A nanobody against a bacterial Smr domain

A binder at this site has to satisfy charged and nonpolar groups that lie side by side. The target, a bacterial Smr domain-containing protein, presents helices and loops on which carboxylates and arginines alternate with proline, leucine and tryptophan. Covering hydrocarbon is generally favorable, but a charge taken out of water needs a partner.

Target sequence: MPKPWKKKQRENDDASAPRTLHTERIVDELDLHGLTGDEAERRLELFLDRIAASDPGGVVRVITGRGAGSATGPVIQPLVREALTGWLRDRVADWAVDVGGGAYLVRVKG

Starting nanobody: EVQLVESGGGLVQAGGSLRLSCVASGITVSNSFLAWYRQPPGNERDWVATIFDGRIHYADSVKGRFTVSRDNAKNTLYLQMNSLEPEDTATYYCWDFRNLIWGQGTLVTVSS

Co-folded model of the target and the binder:
Amino acid sequence: MPKPWKKKQRENDDASAPRTLHTERIVDELDLHGLTGDEAERRLELFLDRIAASDPGGVVRVITGRGAGSATGPVIQPLVREALTGWLRDRVADWAVDVGGGAYLVRVKG
Amino acid sequence: EVQLVESGGGLVQAGGSLRLSCVASGITVSNSFLAWYRQPPGNERDWVATIFDGRIHYADSVKGRFTVSRDNAKNTLYLQMNSLEPEDTATYYCWDFRNLIWGQGTLVTVSS
Repeated sequence: MPKPWKKKQRENDDASAPRTLHTERIVDELDLHGLTGDEAERRLELFLDRIAASDPGGVVRVITGRGAGSATGPVIQPLVREALTGWLRDRVADWAVDVGGGAYLVRVKG
Repeated sequence: EVQLVESGGGLVQAGGSLRLSCVASGITVSNSFLAWYRQPPGNERDWVATIFDGRIHYADSVKGRFTVSRDNAKNTLYLQMNSLEPEDTATYYCWDFRNLIWGQGTLVTVSS
């Protein structure tokens, strides 16, 4: 679920505990920048399923790029946001925008 | 300025059907990355369906019952809801993943 984007800030960084995703050790990284939407979706699903098996509860970085030079606007960034909050949401325990906005941090459900 | 305005909500009996509309301005629905979400009373908003670049994804709970479509001439996104169940009772929202904009919502109440 997209949190009400209530402060135009990193929204899914809201945990009642004192820790945030930004301070967690990253167990793996997936780079989706420059891919087609279809390939990005396929690789993202396979990646999250692999991490769930190998490092349940682990935090990963998913690199999307910002899409700043794209004539049609960013493709990968909103596509990953949709997956994390929509069709892959059951694989996701938590997520946040990484510093700089070119990646997401994702805690994978175990 | 991007705006999304939902309508079509109301009271319907279980087993019934309803079509919601999301009229967009400031964007073109045919090129947009849009979704339907719903918020049941007392609960968090939950994803229902997304349409983007020829792709349509549905939540498992609505597959086969809900259909997303669009009318480009009216710049409108639709959600056709069939075989409604009391669990579908919620305020339904249109969401734009690119501009990060919500509509105001439209209430659907499904009576048993």

Residues are numbered sequentially along each chain, not by an antibody convention. Every structure here is computed, and every statement about binding is inferred from those models without any measurement. Each round makes one or more swaps in the template, the best design so far, which at first is the starting nanobody.

1. Under R55S, the interface with the target is predicted to become much weaker. The binder's Arg55, in CDR2, lies against the target's Gly37 and Glu41 and forms salt bridges with Asp38 and Glu41. Serine is short and neutral, and the variant has no reliable docking position. The likely cause is that these acidic side chains lose their counter-charge. The template keeps arginine.

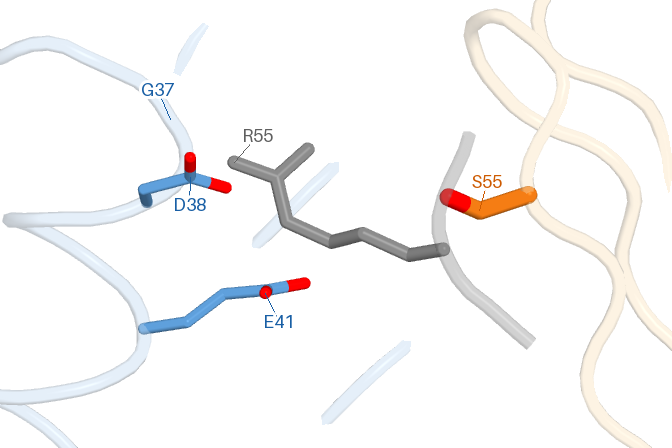
R55S beside the target's Gly37, Asp38 and Glu41, with the old side chain in gray, the new one in orange and target residues in blue. In every panel, a dashed line is a polar contact in that particular model; only those that persist from model to model count as bonds in the text.

2. What F97W does to predicted binding is weaken it sharply. Phe97, in the binder's CDR3, rests against the target's helical Arg81 and Glu82. With tryptophan, the model cannot place the binder with any certainty. The larger ring may not fit so close to the helix, and the swap is dropped.

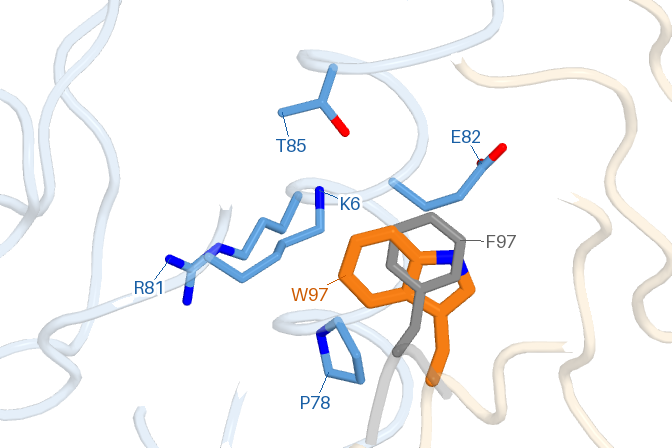
F97W with the target's Pro78, Arg81, Glu82 and Thr85.

3. The binder with F33V should, by prediction, bind about as avidly as the template. Phe33 in CDR1 covers the target's Pro78, Leu79 and Glu82, and valine reaches the same residues. Elsewhere, the binder's Phe97 gains contact with Pro78, while its His57 loses a hydrogen bond to Glu82. An aromatic ring appears dispensable here, but with no clear gain the template is unchanged.

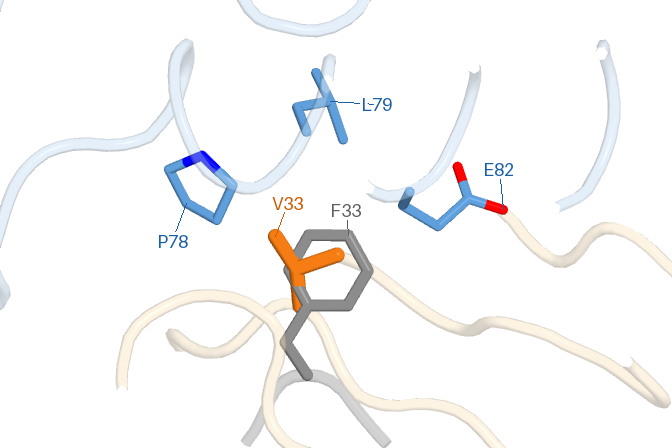
F33V against the target's Pro78, Leu79 and Glu82.

4. In the F33H variant, modelled recognition of the target is far poorer, and no dependable complex emerges. Histidine keeps a ring but brings polar nitrogens to the spot where phenylalanine meets the target's Pro78 and Leu79. Since valine is tolerated, nonpolar character probably matters more than ring shape. Phe33 stays.

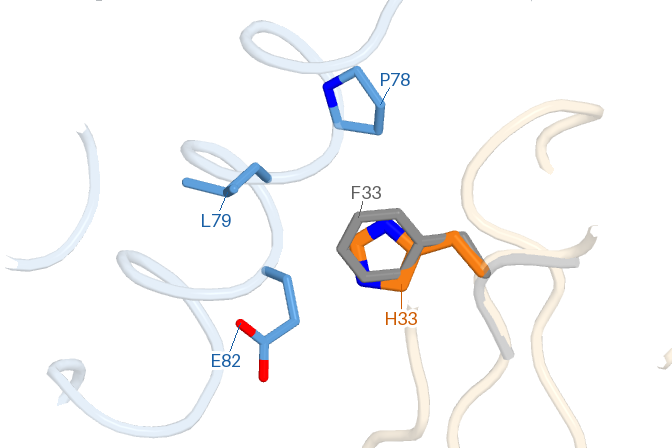
F33H laid onto the earlier design's pose, with the target's Pro78, Leu79 and Glu82.

5. Predicted affinity after R55Y stands far below that of the template. Tyrosine offers bulk and a hydrogen bond donor, but no positive charge for the target's Asp38 and Glu41, and the binder finds no settled orientation. Size alone does not seem to replace arginine, which is retained.

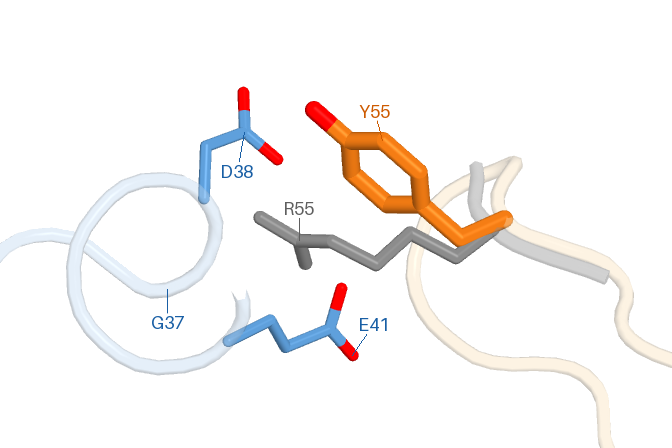
R55Y laid onto the earlier design's pose, near the target's Gly37, Asp38 and Glu41.

6. F33A and R55H together are expected to lower affinity greatly. Alanine leaves little side chain to cover the target's Pro78 and Leu79, while histidine is shorter than arginine and mostly neutral near pH 7, a poor substitute in a salt bridge. The docking becomes uncertain. Either swap could be responsible, and neither is kept.

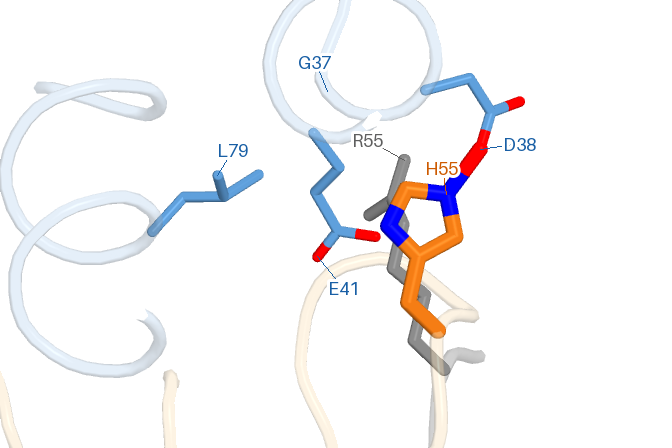
R55H with the target's Gly37, Asp38, Glu41 and Leu79.

7. Under R98T and L100G, the computed interface becomes much weaker. In the template's CDR3, Arg98 hydrogen-bonds to the backbone of the target's Pro74 and touches Pro78, while Leu100 lies along the target's Arg81. The variant yields no trustworthy arrangement. Both side chains shrink and glycine may loosen the loop, but the effects cannot be separated, and the pair is discarded.

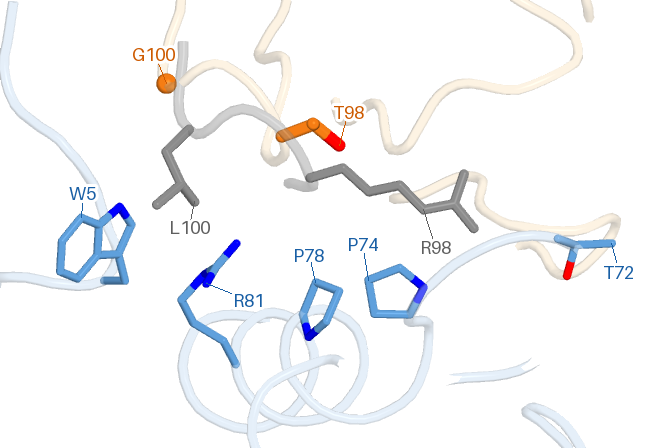
R98T and L100G with the target's Pro74, Pro78 and Arg81.

8. What R55M and L100Y do to modelled binding is weaken it severely. Methionine has much of arginine's length without its charge, and tyrosine puts a broad ring where leucine meets the target's Arg81. No convincing complex forms. Losing the salt bridges to the target's Asp38 and Glu41 could suffice, so the result says little about tyrosine. The template stands.

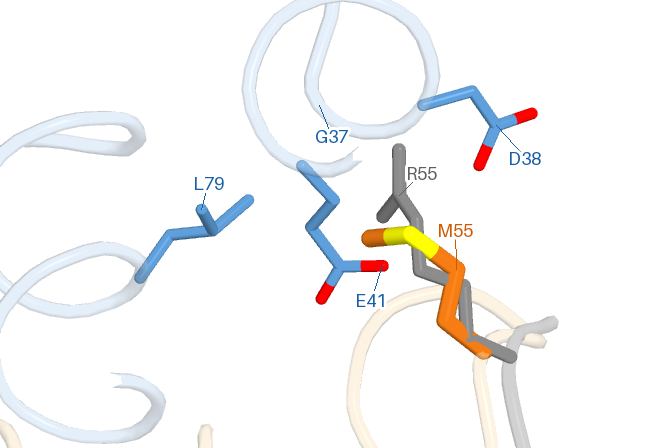
R55M with the target's Gly37, Asp38, Glu41 and Leu79.

9. The binder with T50Y is predicted to bind far less avidly than the template. Thr50 in CDR2 sits against the target's Glu82 and donates a hydrogen bond to it. Tyrosine also has a hydroxyl, but at the far end of a large ring, and the binder's placement is left unresolved. Crowding is a plausible cause, and threonine remains.

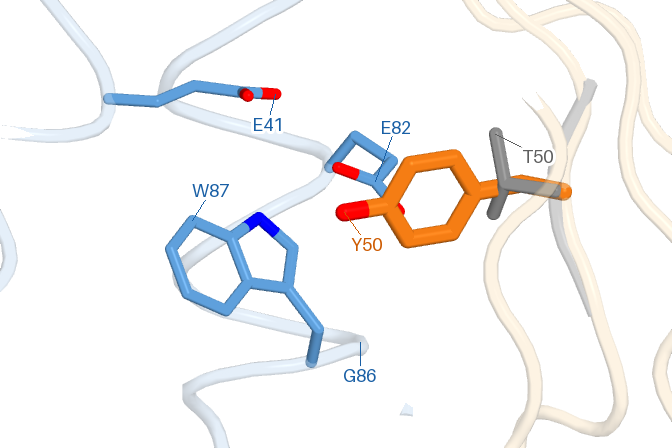
T50Y laid onto the earlier design's pose, among the target's Glu41, Glu82, Gly86 and Trp87.

10. In the variant with R55T and L100Q, predicted recognition is much poorer. Threonine cannot form salt bridges with the target's Asp38 and Glu41, and glutamine makes the contact with Arg81 more polar. The model again fails to seat the binder reliably. The swaps are not tested apart, though the loss matches every earlier replacement of Arg55. Both are set aside.

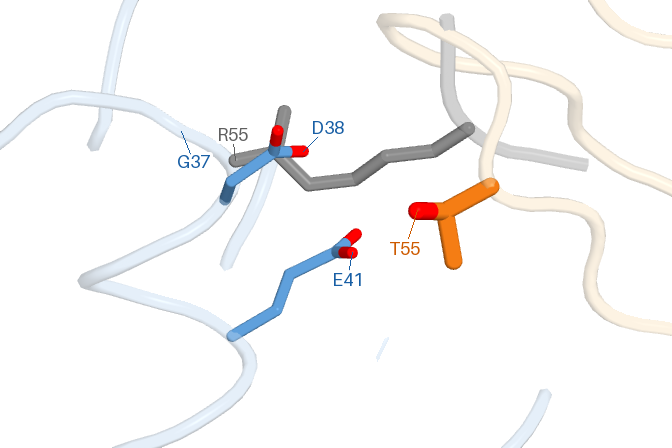
R55T near the target's Gly37, Asp38 and Glu41.

11. Computed affinity after R98V stands above that of the template. Valine gives up arginine's hydrogen bond to the backbone of the target's Pro74 but keeps the contact with Pro78. A compact hydrocarbon may suit the proline ring better than a long, charged chain that is costly to immobilize and dehydrate. This variant becomes the template.

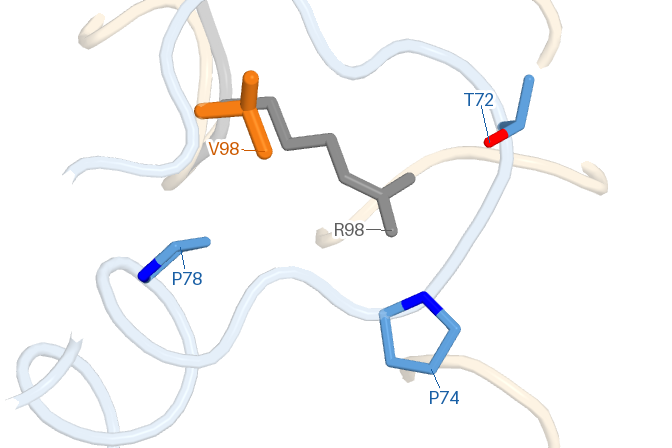
R98V with the target's Thr72, Pro74 and Pro78.

12. F97P in the binder is expected to raise affinity for the target. Proline keeps phenylalanine's contact with the target's Glu82 but leaves Arg81, and the binder shifts. Its framework Tyr37 now hydrogen-bonds to Glu82, while its Thr50 leaves Glu82 for the target's Trp87. The binder's Phe52 gains contact with the target's Gly37 as Arg55 loses it. A small, rigid residue may shape CDR3 to allow this seating, and Pro97 joins the template.

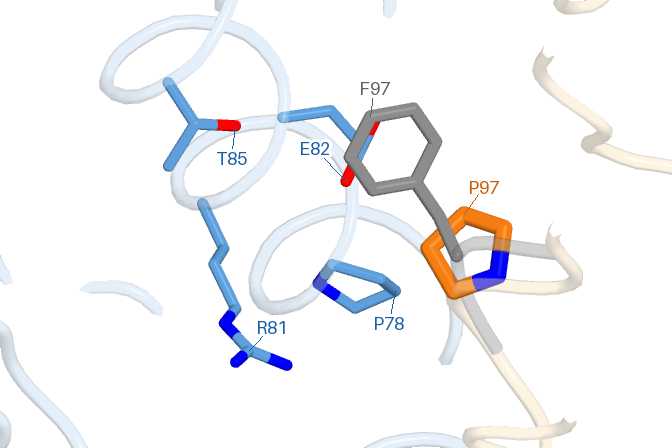
F97P with the target's Pro78, Arg81, Glu82 and Thr85.

13. Under N31T and F52Y, the predicted interface becomes neither clearly stronger nor weaker. Position 31 in CDR1 has no persistent contact with the target as either residue. In CDR2, tyrosine covers the target's Gly37, Val75 and Leu79 just as phenylalanine does, so the added hydroxyl appears to be tolerated without helping. Neither swap is carried forward.

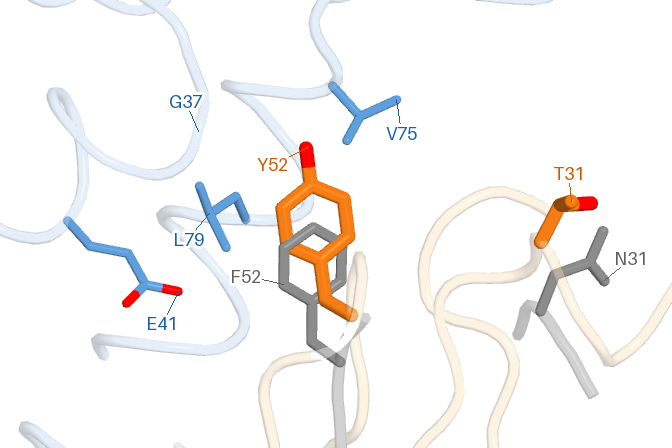
F52Y and N31T, shown with the target's Gly37, Glu41, Val75 and Leu79.

14. What P97L does to predicted binding is weaken it greatly. Leucine still touches the target's Glu82 and adds a backbone hydrogen bond to Arg81, but the binder moves. Its Trp47 and Thr50 gain hydrogen bonds to Glu82, its Trp95 loses one, and Thr50 leaves the target's Trp87. These contacts alone do not explain so large a loss, though proline's restraint on the loop may be what is missing. The template keeps Pro97.

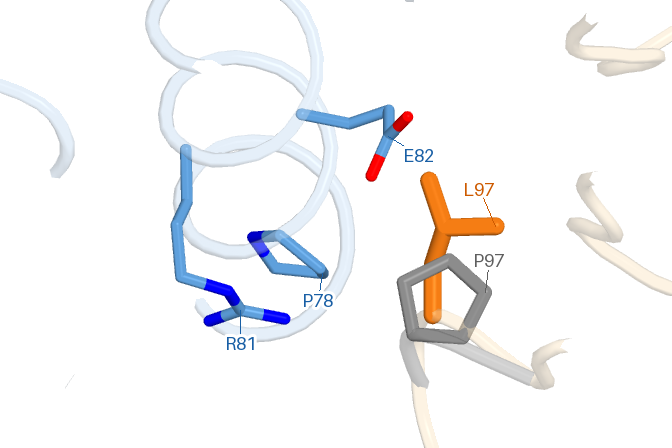
P97L with the target's Pro78, Arg81 and Glu82, the old binder laid onto the new pose.

15. The binder with F52G should bind less avidly than the template, according to the model. Glycine has no side chain to cover the target's Gly37, Val75 and Leu79, and makes no lasting contact. The binder shifts, its Pro97 backbone gaining a hydrogen bond to the target's Arg81 and its Thr50 leaving Trp87. Uncovering the nonpolar patch probably accounts for the loss, and Phe52 stays.

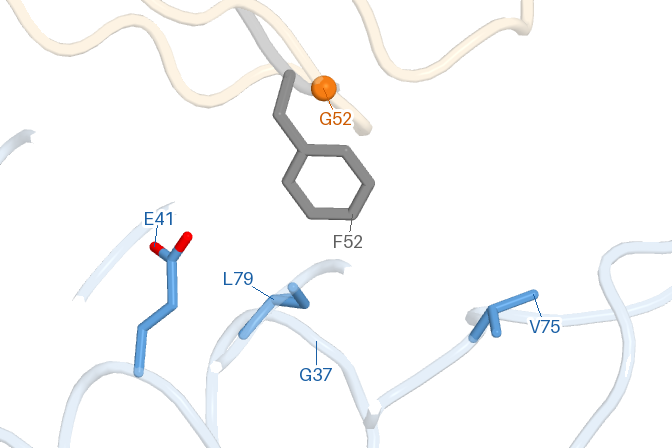
F52G with the target's Gly37, Glu41, Val75 and Leu79.

16. In the variant with N31T and F33L, predicted recognition is better. Position 31 still has no steady partner. Leucine keeps phenylalanine's contacts with the target's Pro78 and Leu79 but no longer touches Glu82, while the binder's Arg45 and Thr50 part from the target's Trp5 and Trp87, respectively. Leucine may fit the nonpolar patch without crowding the carboxylate, but neither swap is tested alone, so the gain belongs to the pair. Both enter the template.

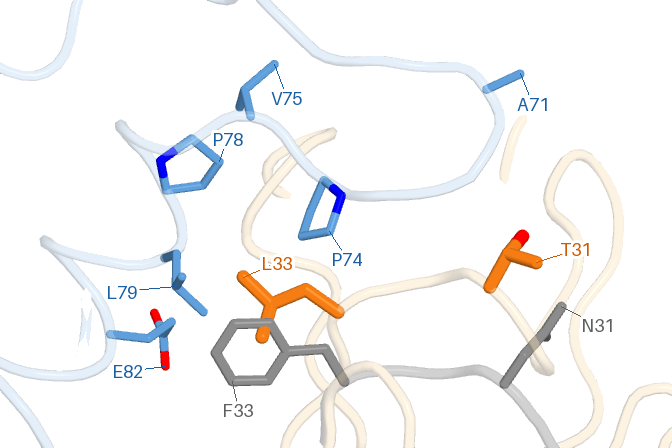
F33L and N31T, shown with the target's Pro74, Val75, Pro78, Leu79 and Glu82.

17. Modelled affinity after W95Q stands below that of the template. Trp95, at the base of CDR3, hydrogen-bonds to the target's Glu82, whereas glutamine only grazes that residue. An amide can also donate hydrogen bonds, but the rigid indole probably holds its donor in a better position. Tryptophan is retained.

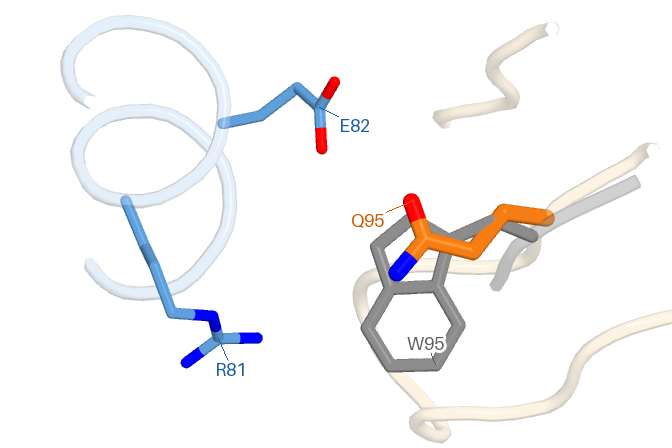
W95Q beside the target's Arg81 and Glu82.

The best design overall is the template from round 16, carrying N31T, F33L, F97P and R98V. Its predicted binding is far better than that of the starting nanobody, and its interface is modelled with confidence.

Final nanobody: EVQLVESGGGLVQAGGSLRLSCVASGITVSTSLLAWYRQPPGNERDWVATIFDGRIHYADSVKGRFTVSRDNAKNTLYLQMNSLEPEDTATYYCWDPVNLIWGQGTLVTVSS

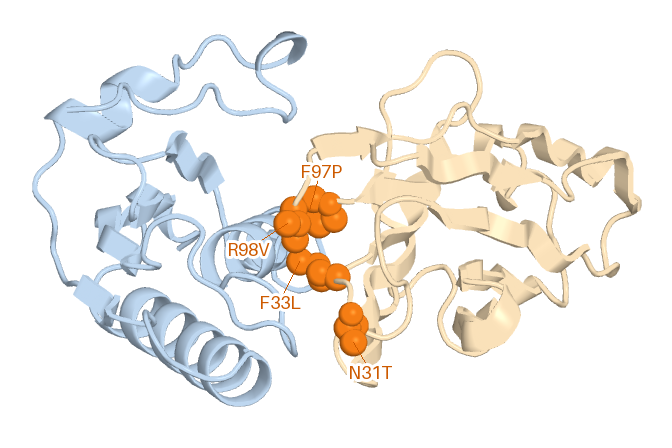
The whole final complex, with the target in pale blue, the binder in pale orange and the side chains that differ from the start as orange spheres.

The predictions favor a long, positively charged side chain at binder position 55, facing the target's Asp38 and Glu41; every variant lacking this arginine fares much worse. Over the target's Pro78 and Leu79 they favor nonpolar cover: leucine at 33, an aromatic ring at 52 and valine at 98. They also favor proline at 97 and well-placed donors for the target's Glu82, supplied by Trp95 and Tyr37.

The final model rests on further contacts that no swap tests. The binder's Tyr37 hydrogen-bonds to the target's Thr85, its Asp46 forms a salt bridge with Arg89, and its Trp47 lies across Gly86, Trp87 and Arg89. Its His57 touches the target's Trp87 and hydrogen-bonds to Glu41. Its Asp53 sits near the target's Asp38, a possible source of repulsion.

The predictions argue against histidine at 33, tyrosine at 50, glycine at 52, glutamine at 95, and tryptophan or leucine at 97. Every variant that replaces Leu100 also fares badly, but always alongside another swap, so the needs of that position remain open.